# Designing a nanobody against a DUF3437 domain-containing protein

The target, a DUF3437 domain-containing protein from Opisthokonta: MFQKRFYEWSRESDERIRHAGVLALSAIVLAYPYSVPSFLPEVLMQLCPHTSDKQPMQGTAKKALSEFKRTHQDSWHEHKMQFSEDQLSILTDLLVSPNYYV

The starting nanobody, numbered sequentially along its chain: QVQLVESGGGLVQAGGSLRLSCAASGYTKPIIAVGWFRQAPGKEREGVAAMVFLDDYTLYADSVKGRFTISRDKGKNTVYLQMDSLKPEDTATYYCAAEYISPSDELYEQWGQGTQVTVSS

Predicted complex (target, then binder):
């Protein structure tokens, strides 16, 4: 229900409401710099489309995803196990996708 | 569990002012957002104002824009709704609700008990 409300806000045509939704989703991602609780992958999936949104939504989403990449990259092998294949595919296709190790 | 306690409701004449408070306790992670909602008898509950804490970003219903102001005291995790130029149409039970992350890493919404605001003509 909580997640649904912010998802709905982030899809609104009204830019003020949409930015509030993007800020709320960003705040949730930023609360977990070193762990991936089970709800977090879906929050990331709702946030990712806003990397192509208008400003200020684009900047807000990019900042949160960049911070996610930065704090999770050293443990990505472990953290990626919380994501489905479809979610990893979406994440890999975006500018802020984590690098894989060789 | 987060607990929310509203206060500040009452009876006021049209054109008057009230300030509602919503005190939050029991949280372990930062609260994501707080909203004020209201419900008049026989009507559906409606959103009045909200604040997203990341940037203290505010939203208002069109019916209250310019008359109501949401704010907070960061030191106490208390959110306020300043209501100015009150109209009889503002008569309702006012609720605060918080969107937060539980200690078990689940997203929850907690509601206060409500406080009555009555605006006489």
């Amino acid at each position: 229900m909580f997640q649904k409300r912010f998802y709905e806000w982030s899809r609104e045509s009204d830019e003020r409401i949409r930015h509030a939704g993007v800020l709320a989703l960003s705040a949730i991602v930023l609360a977990y710099p070193y762990s991936v609780p089970s709800f977090l992958p879906e929050v990331l999936m709702q946030l990712c489309p806003h990397t192509s949104d208008k400003q200020p939504m684009q900047g807000t989403a990019k900042k949160a995803l960049s911070e996610f990449k930065r704090t999770h990259q050293d443990s990505w092998h472990e953290h990626k196990m919380q994501f489905s294949e479809d979610q990893l595919s979406i994440l890999t296709d975006l500018l802020v996708s984590p690098n894989y190790y060789v | 569990q987060v607990q929310l306690v509203e206060s500040g409701g009452g009876l006021v004449q049209a054109g008057g002012s009230l300030r509602l408070s919503c005190a939050a306790s029991g949280y372990t992670k930062p609260i994501i957002a707080v909203g004020w909602f209201r419900q008049a008898p026989g009507k559906e509950r409606e959103g009045v104002a909200a604040m997203v804490f990341l940037d203290d970003y505010t939203l208002y219903a069109d019916s209250v824009k310019g008359r109501f102001t949401i704010s907070r005291d960061k030191g106490k995790n208390t959110v306020y709704l300043q209501m100015d130029s009150l109209k009889p149409e503002d008569t309702a039970t006012y609720y605060c609700a918080a969107e937060y992350i539980s200690p078990s890493d689940e997203l929850y919404e907690q509601w206060g008990q409500g406080t009555q605001v009555t605006v006489s003509s």

Every structure and outcome here comes from computational prediction, and none is measured in an experiment.

## The CDR loops and the target's helices

What happens with I101Y+D105E, both in the binder's CDR3? The pair is predicted to destabilize the complex greatly. Originally, I101 rests against the target's loop residue Y32, while D105 hydrogen-bonds to Y32 and touches both it and P37. The new tyrosine only grazes the target's I28 and Y32, and the glutamate, one carbon longer, loses the hydrogen bond and just brushes P37 and F39. The larger side chains seem to fit this loop less closely, and the starting design remains the running best.

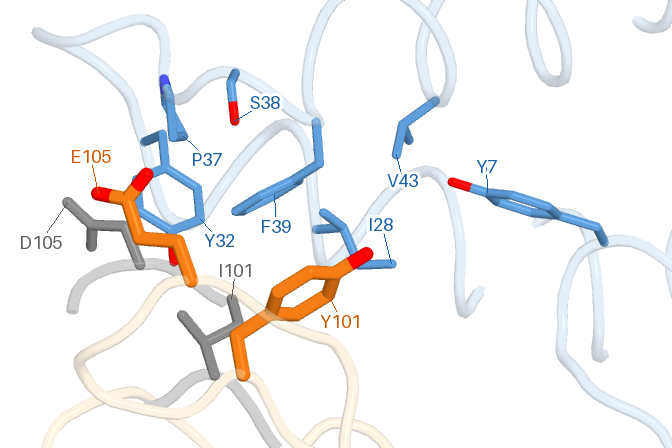
D105E and I101Y near the target's I28, Y32, P37 and F39, with old side chains in gray, new ones in orange and target residues in blue. The close-ups each come from a single predicted structure, whose polar contacts are dashed; only those that persist from model to model count as bonds in the text.

How does V52N+Y100K fare? Predicted affinity is much lower, and no reliable binding arrangement emerges. In CDR2, V52 sits against the target's A20, L23 and A24, a nonpolar stretch of helix, whereas Y100 in CDR3 hardly reaches the target's F2. Burying an asparagine amide among side chains that cannot hydrogen-bond to it is a plausible cost, though the lysine may contribute too.

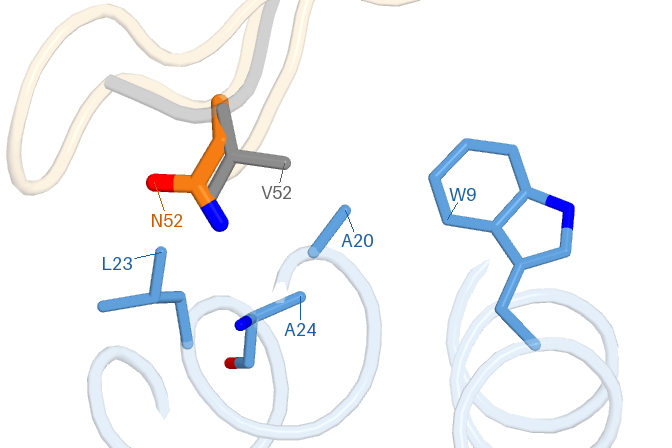
V52N with the target's W9, A20, L23 and A24.

What about Y57F+E99P? This step is computed to be unfavorable. Y57 in CDR2 lies across the target's R16, H19, A20 and L23 and hydrogen-bonds to the R16 backbone. Phenylalanine keeps the packing but has no hydroxyl, and the bond disappears. In CDR3, P99 still touches the target's F2 and F6 but gives up E99's salt bridge to R5. The binder's D105 also lets go of the target's Y32, so several losses could share the blame.

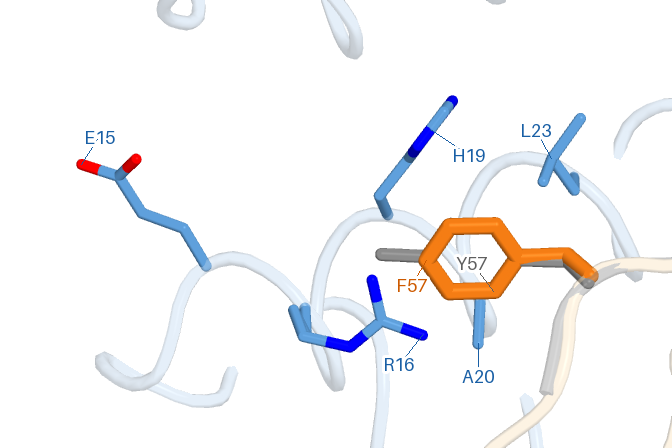
Y57F beside the target's R16, H19, A20 and L23.

Does E99M+I101E change the picture? It underperforms badly in silico, and the model cannot place the binder with confidence. Methionine removes the charge that pairs with the target's R5, and glutamate puts a charge where isoleucine meets the ring of the target's Y32. A carboxylate is a poor substitute for nonpolar packing, but without a trustworthy structure that explanation is tentative.

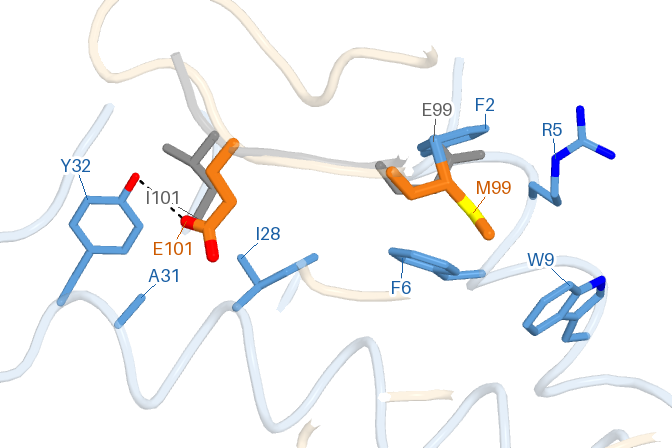
E99M and I101E with the target's F2, R5, F6 and Y32.

Where does L54Y+Y57Q+E99S+Y100G lead? These changes are expected to hurt a great deal. In CDR2, Y54 covers the same target residues as the leucine: L23, A27 and L30. Q57 keeps the bond to the target's R16 backbone but no longer reaches H19. S99 stays on the target's F2 and F6 without the salt bridge, and G100 makes no lasting contact. Much of the interface survives, so the contacts explain little of the drop, although glycine may make CDR3 floppier.

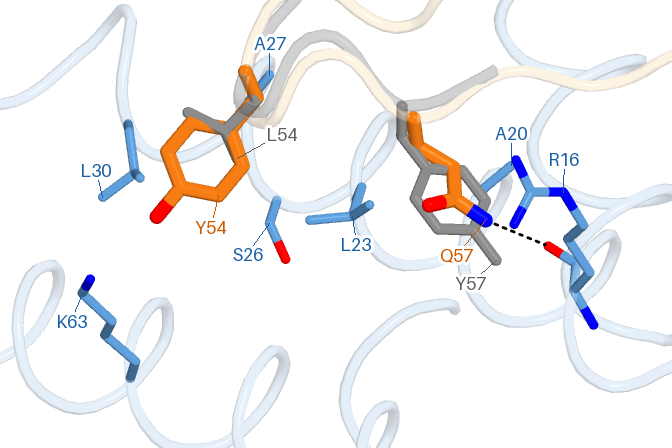
Y57Q and L54Y along the target's R16, A20, L23, A27 and L30.

## The region around the target's L30 and A31

What comes of K29R+P30E+L54R+E99A? Predicted affinity is higher, and this design becomes the running best. In CDR1, K29 only skims the target's Y32, but R29 hydrogen-bonds to the backbone of A31, which the binder's E30 now also brushes. R54 gives up the target's L23 while staying on A27 and L30, a reminder that arginine's long stem can pack like a nonpolar side chain. A99 keeps the target's F2 and F6, and the binder's D105 now bonds to Y32 through its own backbone.

No single change can take the credit. Still, the gain comes without E99's salt bridge, so that bridge appears dispensable, and its loss alone is unlikely to explain the earlier drops.

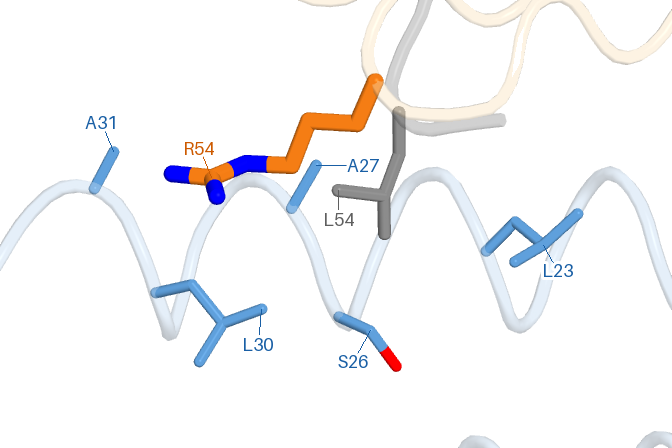
L54R beside the target's L23, A27, L30 and A31.

Do A98Y+E106D make a difference in CDR3? The result is computed to be about neutral. A98 has only a glancing contact with the target's F2, and the tyrosine has no consistent one. Residue 106 brushes the target's Y32 whether it is glutamate or aspartate. Both positions appear marginal to the interface, and the running best stays as it is.

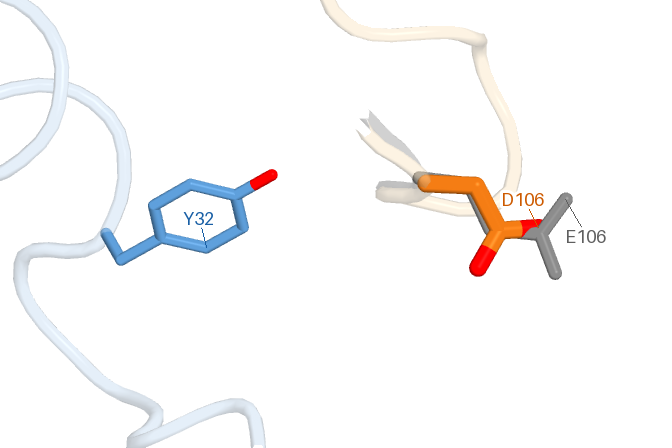
E106D next to the target's Y32.

How does the complex respond to R54V+L59V+A97I+I101W? The set is predicted to be strongly destabilizing, leaving no dependable structure. All four original residues touch the target: R54 at A27 and L30, A97 at F2, I101 at Y32, and L59, in CDR2, at W9, R16, I17 and A20. The shorter valines may fall short of their partners, while isoleucine and tryptophan may crowd theirs. These possibilities cannot be separated here.

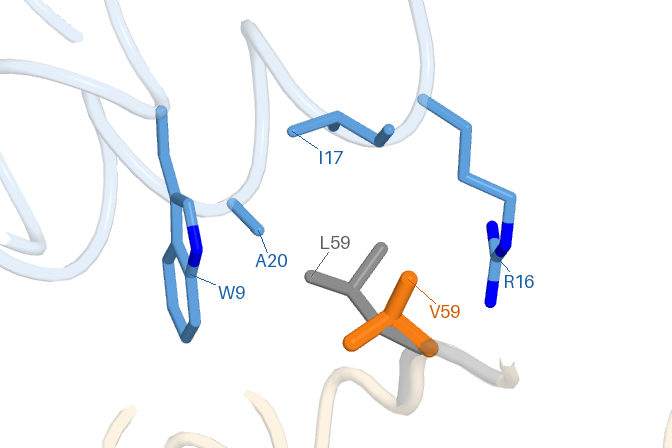
L59V, with the variant laid onto the earlier design's pose, among the target's W9, R16, I17 and A20.

And R29P+R54Q+T58S+L107M? Predicted affinity falls far below that of the running best. P29 loses the hydrogen bond to the target's A31, and S58 keeps only the backbone one of T58's bonds to the target's R16. In CDR3, M107 trades the target's F39 for Q3 and I28, and the binder's D105 loses its bond to Y32. Q54 leaves the target's L30 but touches L23 and gains hydrogen bonds to S26 and the A27 backbone. Those new bonds evidently do not make up for the rest.

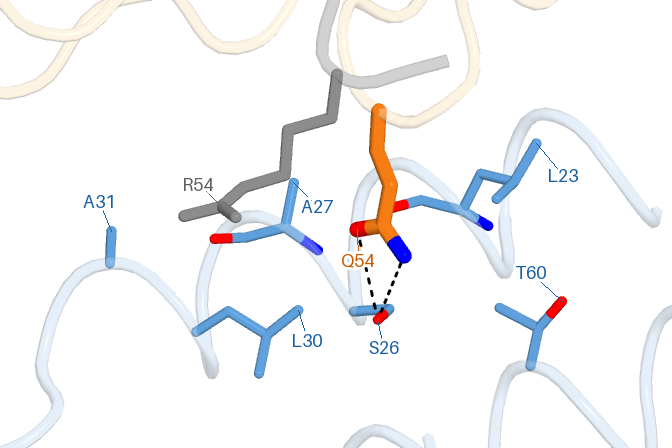
R54Q with the target's L23, S26, A27, L30 and A31.

What is the effect of R29H+A33D+R54Y+D105G? The combination underperforms the running best in silico. H29 makes no steady contact, so the bond to the target's A31 goes again. In CDR1, D33 keeps alanine's contact with the target's F6 and adds a salt bridge to R5, as does the binder's E109. Y54 lies on the target's L23, A27 and L30, and G105 preserves the bond to Y32, which needs only backbone. Extra salt bridges are no guarantee of a gain, perhaps because an aspartate beside a phenylalanine ring must shed water.

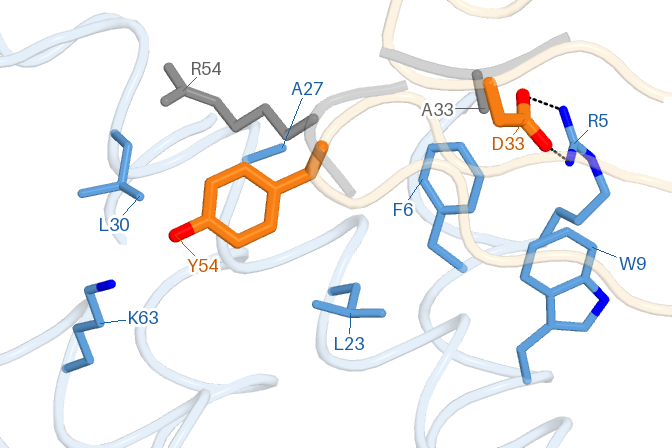
R54Y and A33D with the target's R5, F6, L23, A27 and L30.

## The target's W9, R16 and L23, opposite CDR2

What does A50Y+D55Q+I101Y+E106L do? It is computed to be highly unfavorable, despite many new contacts. In CDR2, A50 touches only the target's W9, while Y50 also reaches F2 and R5 and hydrogen-bonds to the latter. Y101 spreads over the target's I28, A31 and Y32 and bonds to the backbones of A27 and I28. Q55 still meets the target's L23, and L106 still just grazes Y32. The binder's I32 loses the target's A27, which might mean that the added bulk shifts the fit, but the contacts do not account for so large a decline.

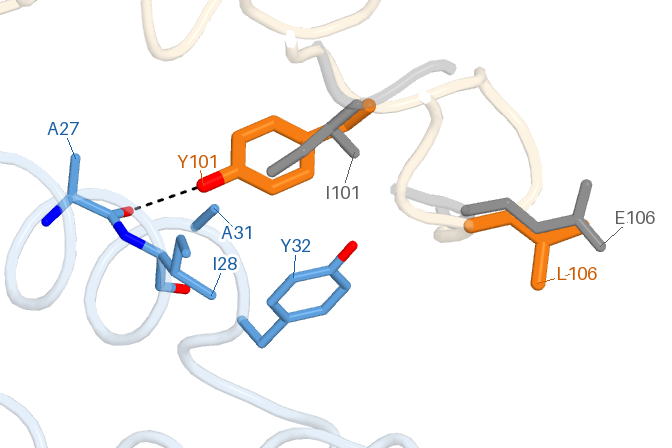
I101Y and E106L near the target's A27, I28, A31 and Y32.

How about I32V+D55T+Y57L+E106D? This step is expected to hurt severely, and the binder finds no convincing position. Valine shortens I32, the CDR1 residue that spans the target's F6, A27 and I28. Threonine replaces D55 beside the target's L23, and leucine removes both the ring and the hydroxyl that Y57 presents to the helix around R16. Since E106D was part of a neutral pair earlier, the other three changes are likelier causes.

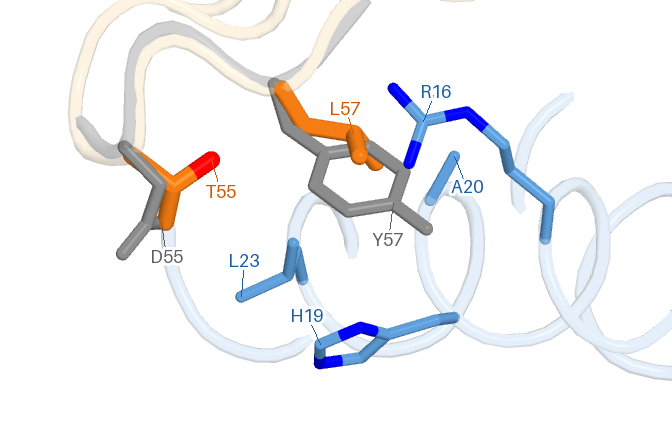
Y57L and D55T, with the variant laid onto the earlier design's pose, beside the target's R16, H19, A20 and L23.

Where does Y57R+D105E leave the design? Predicted affinity is far lower, and the binder docks differently. Y57's packing and hydrogen bonds around the target's R16 are gone. R57 instead touches the target's L30 and forms a salt bridge with E67, close to the like charge of R70. E105 loses the bond to the target's Y32 and only skims F39. An arginine at the original site would face the target's positive R16, which may encourage the move.

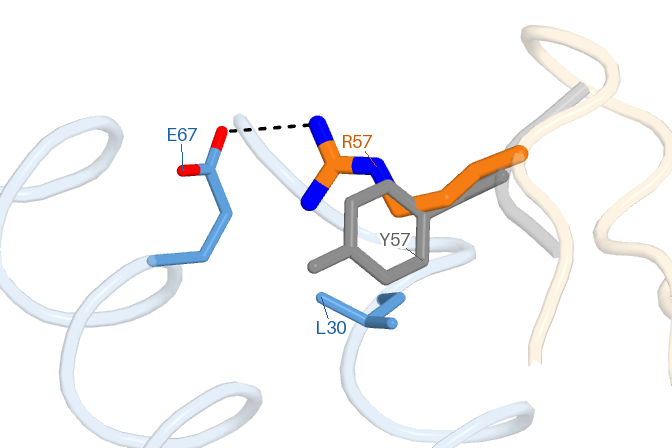
Y57R, with the old binder laid onto the new pose, near the target's L30 and E67.

What if the changes are D55R+Y57R? These too are predicted to destabilize the complex greatly, again with altered docking. R55 loses the aspartate's contact with the target's L23 and finds no stable partner, while R57 pairs with the target's D93. Both designs carrying Y57R abandon the original arrangement, which suggests that arginine is ill-suited to this position, though it is never tested alone.

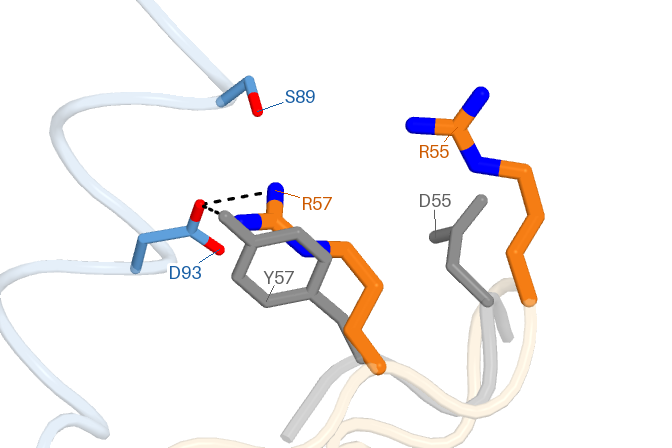
Y57R and D55R, with the old binder laid onto the new pose, near the target's S89 and D93.

## The target's helix from A20 to A31

What follows from V52I+Y108E? The pair outperforms the running best in silico and takes its place. Just before this step, V52 touches the target's L23 and A24. Isoleucine, one carbon larger and still branched next to the backbone, also reaches A20, restoring a contact seen in the starting design. Residue 108 in CDR3 has no steady target contact before or after. Fuller nonpolar packing is the visible explanation, but an indirect effect of the glutamate remains possible.

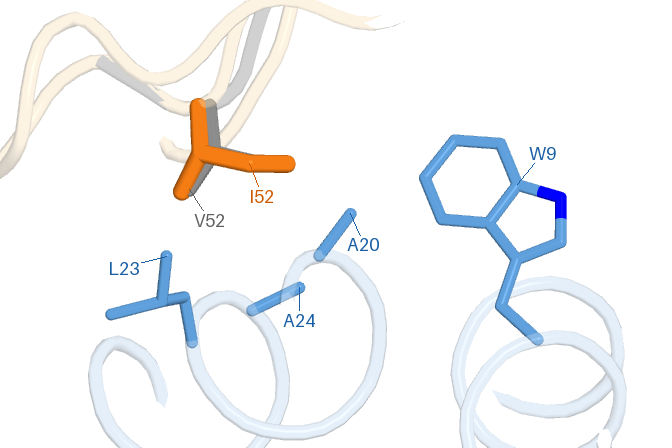
V52I against the target's W9, A20, L23 and A24.

How does E30F+I52L+L59N+E109K compare? It is computed to be very unfavorable, with no credible docking. Leucine alters the branching at position 52, and asparagine puts a polar group where L59 nestles among the target's W9, R16, I17 and A20. F30 adds bulk near the target's A31. K109 reverses the charge of a residue that touches the target's F2, near the positive R5. Any of these could matter, and the polar change at 59 is a reasonable suspect.

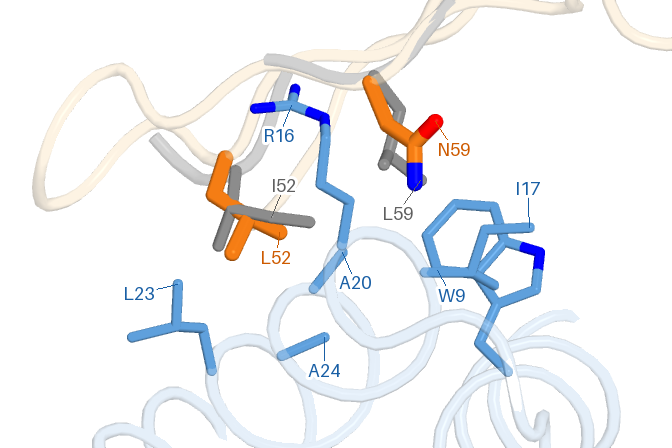
I52L and L59N, with the variant laid onto the earlier design's pose, among the target's W9, R16, I17, A20, L23 and A24.

What results from R29Y+R54L+I101V+E108Y? Predicted affinity drops sharply. Y29 loses the bond to the target's A31 backbone. L54 lies along the target's L23, S26, A27 and L30, but cannot make the hydrogen bond to the L30 backbone that R54 forms in the running best. V101 keeps the target's A31 and Y32, residue 108 stays out of contact, and the binder's D105 loses its bond to Y32. The loss of hydrogen bonds to three neighboring target residues may outweigh the broader packing.

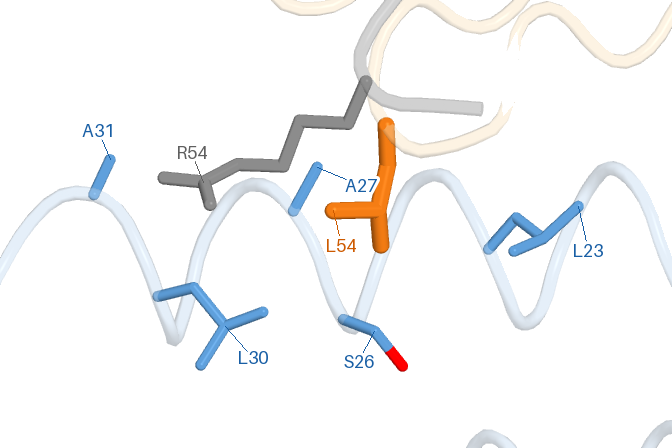
R54L beside the target's L23, S26, A27, L30 and A31.

## What this target wants from a binder

The best design overall carries K29R+P30E+V52I+L54R+E99A+Y108E. Its modelled interface is confident, and its predicted affinity is far higher than at the start.

Its sequence: QVQLVESGGGLVQAGGSLRLSCAASGYTREIIAVGWFRQAPGKEREGVAAMIFRDDYTLYADSVKGRFTISRDKGKNTVYLQMDSLKPEDTATYYCAAAYISPSDELEEQWGQGTQVTVSS

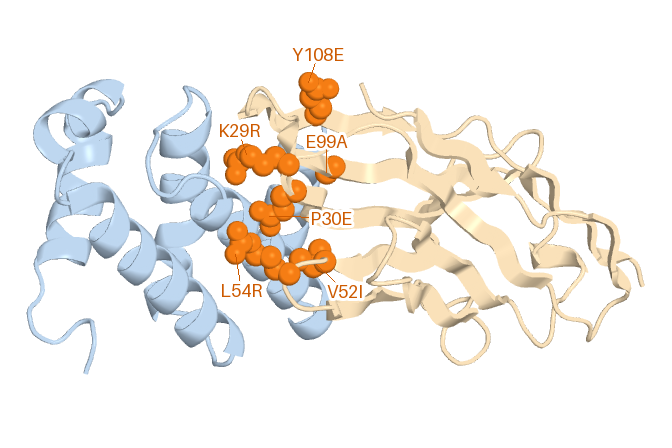
The whole final complex, with the target in pale blue, the binder in pale orange and side chains that differ from the start as orange spheres.

The predictions favor a close nonpolar fit to the target's helices. The binder's I52 covers A20, L23 and A24, its L59 sits among W9, R16, I17 and A20, and its I32 spans F6, A27 and I28. Small alanines at binder positions 33, 50 and 99 suit the target's aromatic F2, F6 and W9, while the binder's I101 and L107 meet the target's Y32 and F39, respectively.

Around that core, the predictions favor hydrogen bonds to the target's backbone: from the binder's Y57 to R16, R54 to L30 and R29 to A31. The binder's backbone at 105 adds a bond to the target's Y32. Every design that replaces Y57 or I101, or gives up the two arginines once they are in place, scores lower, although always alongside other changes.

The predictions argue against polar side chains at binder positions 52 and 59, arginine at 57, and bulky rings at 50 and 101. They also give no reason to chase salt bridges to the target's R5, or extra contacts for their own sake.